Client: The target is adenosylcobinamide kinase, a bacterial enzyme of cobalamin (vitamin B12) biosynthesis, and the binder is a 71-residue minibinder.
Target sequence: MKEYESIISLILGGISSGKSEFAEKMLSDMQRQSSAEFYYFTPAGLPEDDEMQAKVTAHRNRRPRWLHTVECGADPGSFLSELKTGDTILFDSVGTLLGRLMMKAEEQESSSAHEAAAQFTSMMKRAAAEGLNIIFVSEEVGMELVALSSSGRTFQKTMGRLNQLIAASADEVYFVTAGIPQKLK
Starting binder sequence: MVKLSEELREELIKALDEAKEEGLDNSDAMMRFKIEYFAIVDRAPEEGIEKKEAFKAGREVVKEWLAENNQ

Client: What does the binding site look like?

Consultant: The target offers nonpolar side chains (I15, L46, M102, M103, F155) interspersed with polar and charged ones (K19, D92, E139, E144, S149 to S151). The binder covers them mostly with its second and third helices. Binding effects here are estimated from modeled structures; no experiment has tested them.

Client: The first variant carries two substitutions, D25→F in the loop before helix 2 and I35→Y on helix 2. How does it fare?

Consultant: It is predicted to be beneficial, so both substitutions enter the parent. Binder D25 pairs with target R62 and touches H59, whereas F25 lies against A44, G45, R60 and E71. I35 only grazes target I15, while Y35 hydrogen-bonds to E144 and contacts A147, G152, F155 and Q156. The larger aromatic surfaces probably help, but the pair is not separated here.

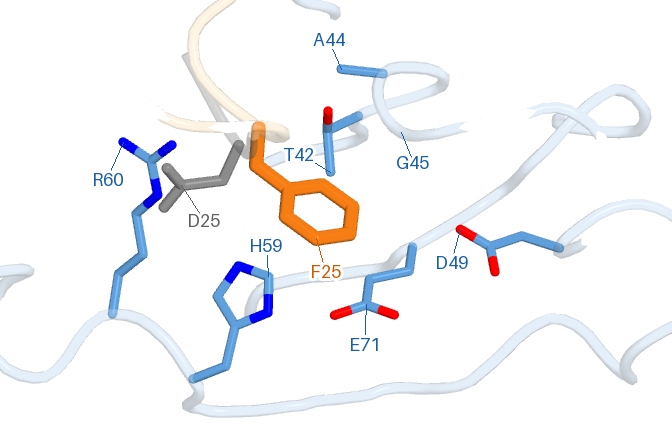
Close-up of D25→F, with the old side chain gray, the new one orange and target residues including A44, G45, R60 and E71 blue. In every panel, a dashed line is a polar contact in that particular model; the text goes by what most predictions agree on, which may be fewer bonds.

Client: Next is M31→N, in the middle of helix 2. Does a polar side chain suit that spot?

Consultant: No, the variant is predicted to bind more weakly, and the parent keeps M31. That methionine sits among target I15, G95, E139 and F155; N31 retains only a slight touch on F155. A likely reason is that a short polar side chain is a poor substitute for a nonpolar one in this pocket.

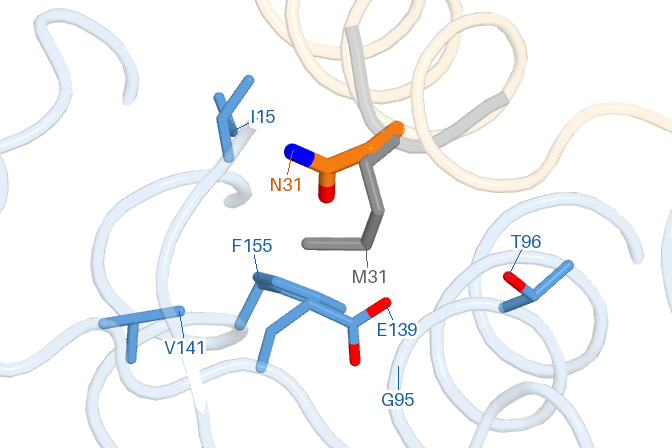
Close-up of M31→N beside target I15, G95, T96, E139 and F155.

Client: What about R32→A on helix 2 together with F55→K on helix 3?

Consultant: The combination is predicted to be neutral, and the parent stays unchanged. R32 touches target I15 and hydrogen-bonds to S16, and A32 gives up both. F55 makes only light contacts around M102 to E106, while K55 hydrogen-bonds to the backbone of M102 and A105 and forms a salt bridge with E109. Gains at one position may offset losses at the other, though the pair can't show that.

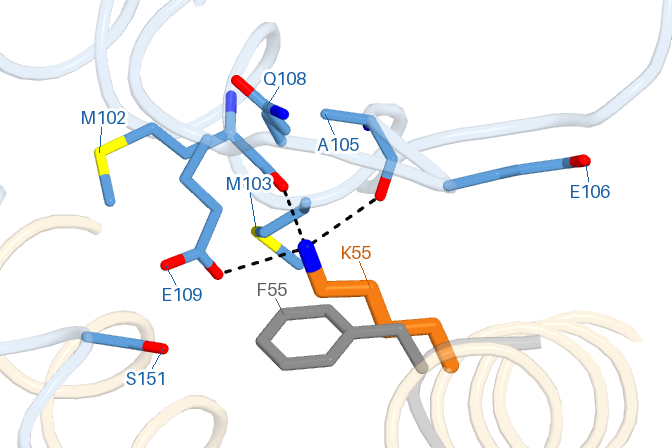
Close-up of F55→K near target M102, M103, A105, E106 and E109.

Client: Then D42→T, toward the end of helix 2, paired with L66→R on helix 3?

Consultant: This one is also predicted to be neutral, so neither substitution is adopted. D42 hydrogen-bonds with the target serines S149, S150 and S151, and T42 keeps only a contact with S149. L66 rests on target L46 and E48; R66 still reaches L46 and adds a salt bridge with D49. That new charge pairing may compensate for the lost hydrogen bonds, but this is an inference from a joint change.

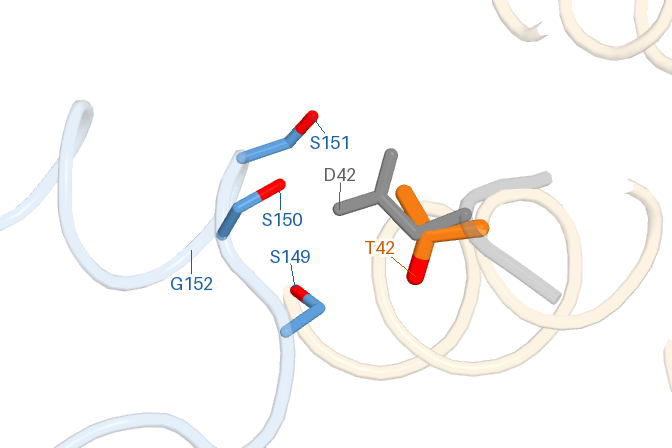
Close-up of D42→T facing target S149, S150, S151 and G152.

Client: The same two positions again, now as D42→Y and L66→I?

Consultant: Here the prediction is strongly deleterious, and the parent keeps D42 and L66. Y42, like T42, loses the hydrogen bonds to the serines and touches only S149. I66 holds the same contacts with target L46 and E48 as leucine does. Since T42 loses those bonds without a net penalty in its own pairing, their loss alone doesn't explain the size of this drop. Tyrosine's bulk may contribute.

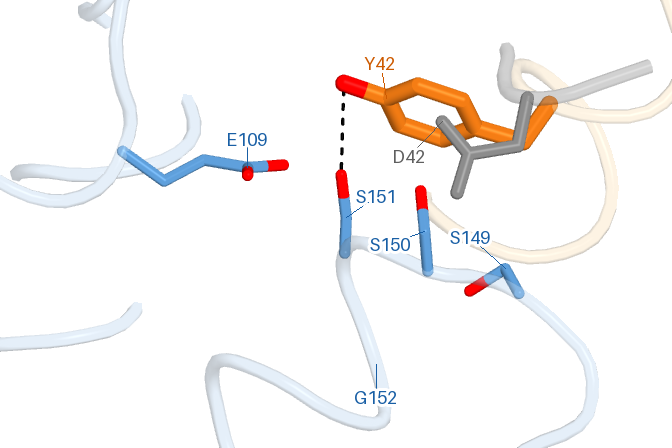
Close-up of D42→Y facing target S149, S150, S151 and G152.

Client: F38→M, a single substitution on helix 2: one nonpolar side chain for another?

Consultant: It is predicted to be highly deleterious, so F38 stays. The phenylalanine contacts target M102, S151, G152 and F155, and M38 keeps all of these except G152. The contact list changes little, so the loss of the aromatic ring is the likelier reason.

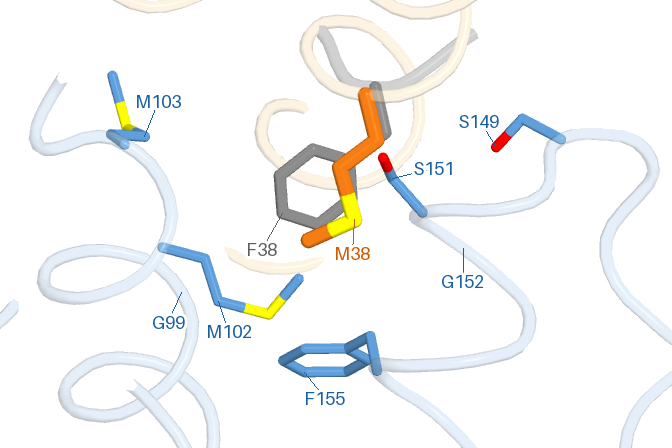
Close-up of F38→M among target M102, S151, G152 and F155.

Client: How about L24→K in the loop before helix 2, with F55→L on helix 3?

Consultant: The variant is predicted to bind more weakly, and the parent is retained. L24 pairs backbone to backbone with target G45 and covers L46, whereas K24 makes no lasting contact. Neighboring F25 also shifts, leaving A44, G45 and E71 for L46. L55 touches the target as lightly as F55 does. Putting a charged side chain where a nonpolar one met L46 is a plausible cause, though the two changes are not isolated.

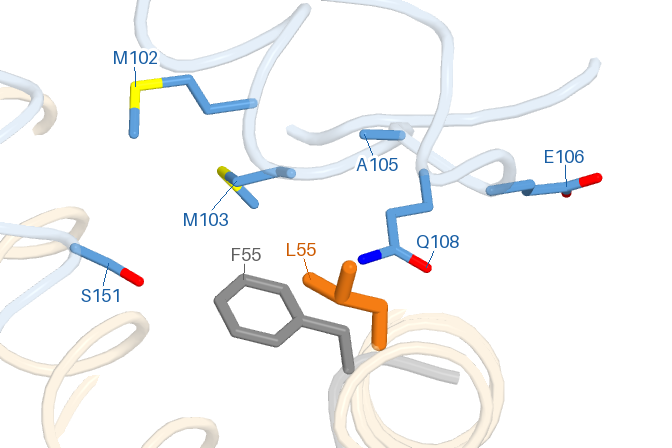
Close-up of F55→L near target M102, M103, A105 and E106.

Client: And F25→E with Y35→L, at two positions the parent has already changed?

Consultant: That pair is predicted to be deleterious, and F25 and Y35 remain. E25 only skims target T42, A44 and R63, losing the broader contact F25 has with A44, G45, R60 and E71. L35 keeps F155 but loses the hydrogen bond to E144 and the contacts with A147, G152 and Q156. Both positions give up aromatic surface, which may be the reason, but the shares can't be divided.

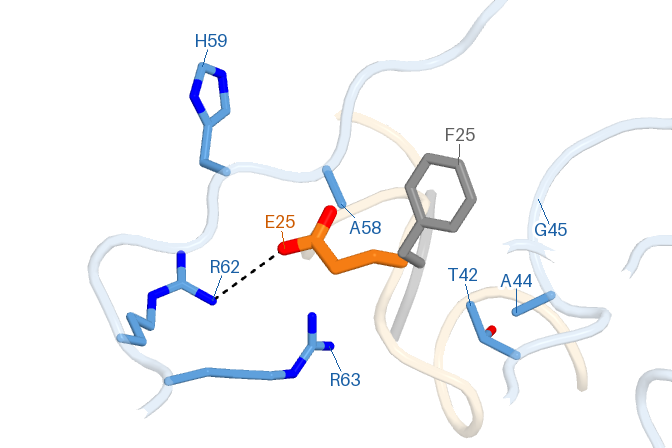
Close-up of F25→E near target T42, A44, G45, R62 and R63.

Client: What happens with N26→Y, in the same loop?

Consultant: It is predicted to bind more weakly, so N26 stays. N26 has no lasting contact with the target, and Y26 gains a hydrogen bond and close contact with target R62. Meanwhile, L24 loses L46, F25 loses E71 and R32 loses its hydrogen bond to S16. These contacts do not clearly explain the result; the new one evidently doesn't make up for the change.

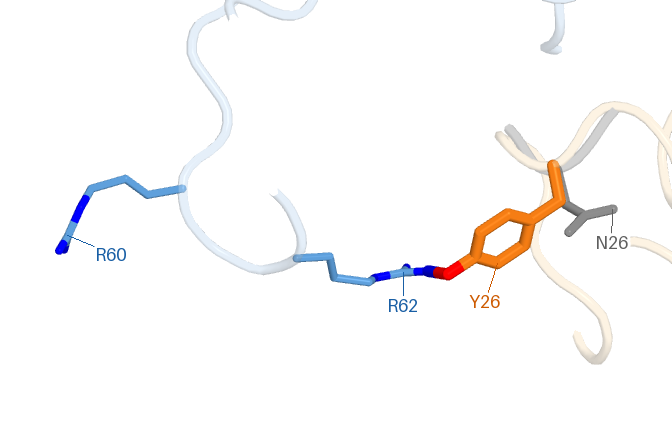
Close-up of N26→Y beside target R60 and R62.

Client: M31→N returns, this time with K52→Q on helix 3. Does the company change anything?

Consultant: Not for the better: the variant is predicted to be deleterious, and the parent stands. N31 now hydrogen-bonds to target E139 but loses its contacts with I15, G95 and F155. Q52 stays against E106 and adds a hydrogen bond to its backbone. Since M31→N is also unfavorable alone, asparagine at 31 is the probable cause.

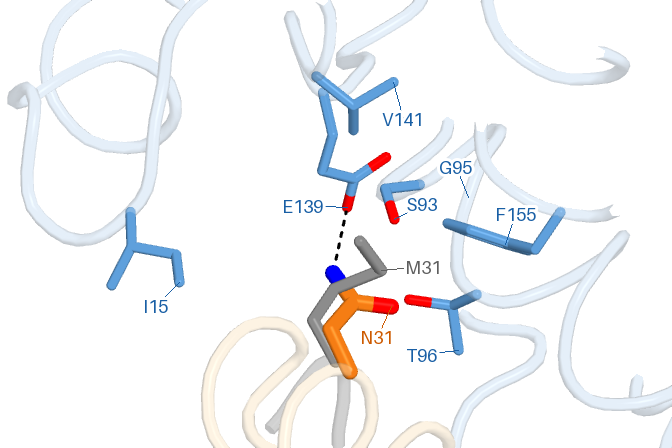
Close-up of M31→N, in the variant with K52→Q, beside target I15, G95, E139 and F155.

Client: Consider A19→L on helix 1 and M31→I on helix 2.

Consultant: This variant is predicted to bind more tightly, and both substitutions join the parent. A19 makes no lasting contact, while L19 reaches target L46. I31 keeps methionine's contacts with I15, G95, E139 and F155 and adds T96. Extra nonpolar contact is the likely benefit, though the two contributions are not separated. One blemish is that binder D28 now sits near target E139, a like charge.

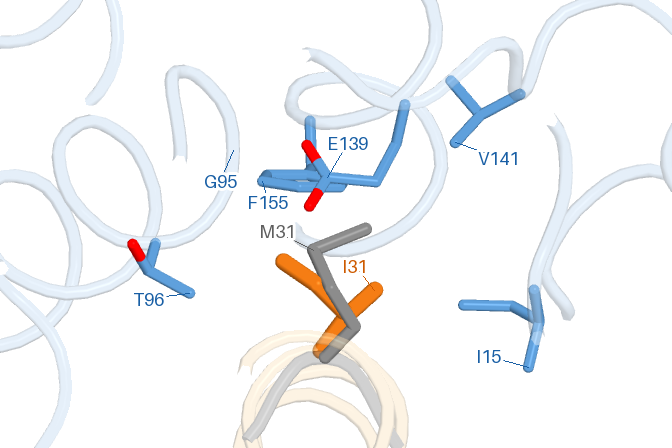
Close-up of M31→I among target I15, G95, T96, E139 and F155.

Client: Now Y35→L by itself?

Consultant: It is predicted to be highly deleterious, so Y35 is kept. In the current parent, Y35 hydrogen-bonds to target E144 and Q156 and contacts A147, G152 and F155. L35 holds on to F155 alone. Leucine has neither the hydroxyl group nor the aromatic ring, which probably accounts for much of the loss.

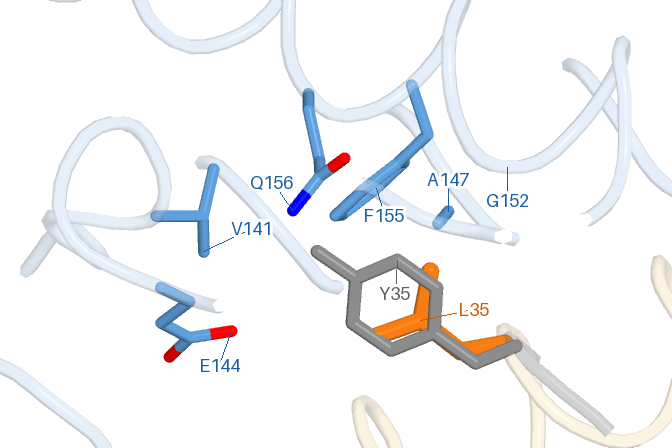
Close-up of Y35→L near target E144, A147, G152, F155 and Q156.

Client: F38→T on helix 2, along with K52→R on helix 3?

Consultant: The prediction is again strongly deleterious, and the parent is unchanged. T38 hydrogen-bonds to target S149 and still touches S151, but it abandons M102, G152 and F155. R52 contacts E106 just as K52 does. The small polar side chain at 38 is the likelier culprit, in line with the poor result for methionine there.

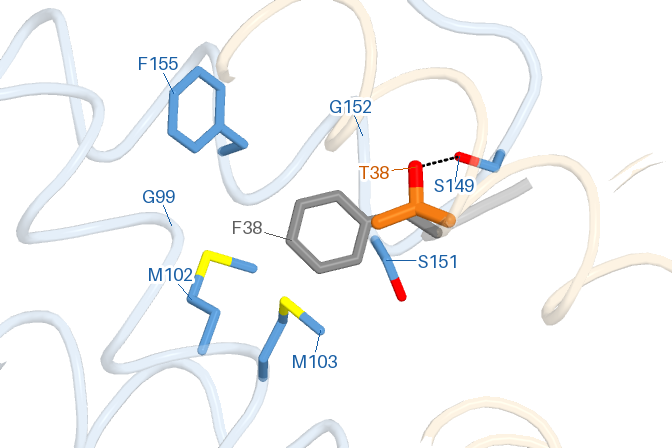
Close-up of F38→T among target M102, S149, S151, G152 and F155.

Client: K34→F on helix 2 replaces a charged residue with an aromatic one. What is the effect?

Consultant: It is predicted to be beneficial, and F34 becomes part of the parent. K34 contacts target G99 and M103; F34 keeps both and extends to T96 and R100. As the only substitution, it takes the credit. A broad, uncharged ring probably suits this surface better than a positive charge close to R100.

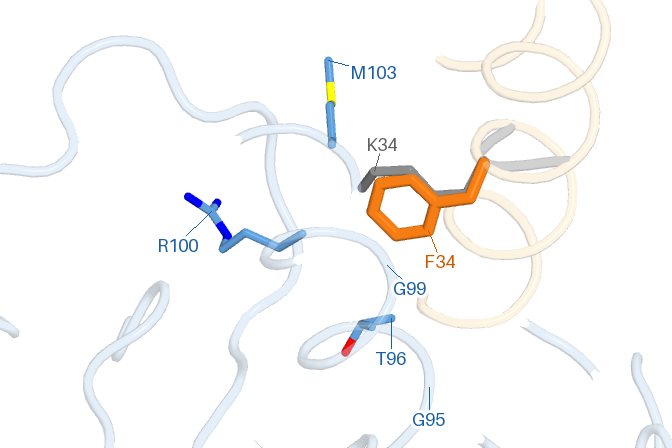
Close-up of K34→F among target T96, G99, R100 and M103.

Client: And F55→M with K56→R, both on helix 3?

Consultant: The effect is predicted to be neutral, and the parent keeps F55 and K56. M55 grazes target M102, M103 and A105 about as lightly as F55 grazes its neighbors, and residue 56 makes no lasting contact in either form. With so little contact at stake, a small effect is unsurprising.

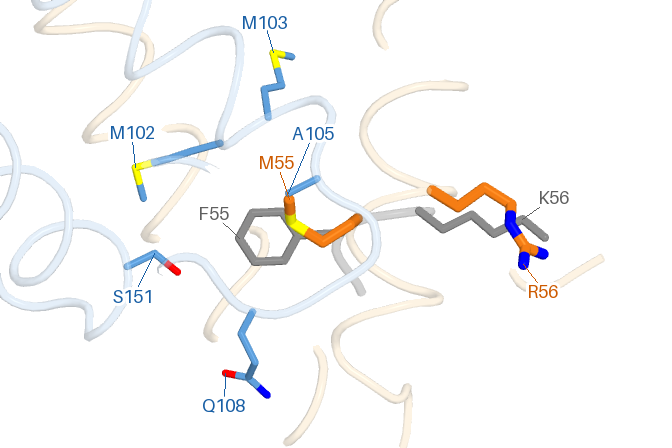
Close-up of F55→M and K56→R near target M102, M103, A105 and S151.

Client: Which sequence is the overall best?

Consultant: It is the parent as it now stands, carrying A19→L, D25→F, M31→I, K34→F and I35→Y. It is predicted to bind far more tightly than the starting design, through a confidently modeled interface.
Final binder sequence: MVKLSEELREELIKALDELKEEGLFNSDAMIRFFYEYFAIVDRAPEEGIEKKEAFKAGREVVKEWLAENNQ

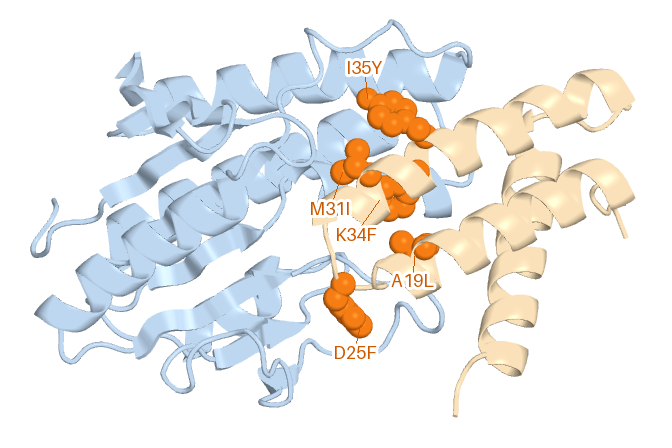
The whole final complex, with the target pale blue, the binder pale orange and the side chains that differ from the start shown as orange spheres.

Client: What does this target want from a binder, then?

Consultant: The predictions favor a second helix that presents mostly nonpolar and aromatic side chains. Position 38 needs phenylalanine against target M102, G152 and F155; methionine and threonine both go with large predicted losses. Position 35 favors tyrosine, which combines ring contact with hydrogen bonds to E144 and Q156. Position 34 favors phenylalanine over lysine beside G99, R100 and M103. Position 31 wants a nonpolar side chain near I15 and F155, and asparagine is best avoided.

Some lessons are less certain because the substitutions came in pairs. Phenylalanine at 25 and leucine at 19 belong to favorable pairs, and a charged residue at 24 or 25 appears only in unfavorable ones. At 42, aspartate hydrogen-bonds with the serines at 149 to 151; threonine is tolerated alongside L66→R, while tyrosine appears in a strongly unfavorable pair. Position 55 touches the target lightly and seems permissive, with lysine and methionine both in neutral pairs. N26→Y is a caution too: a new hydrogen bond doesn't guarantee tighter predicted binding.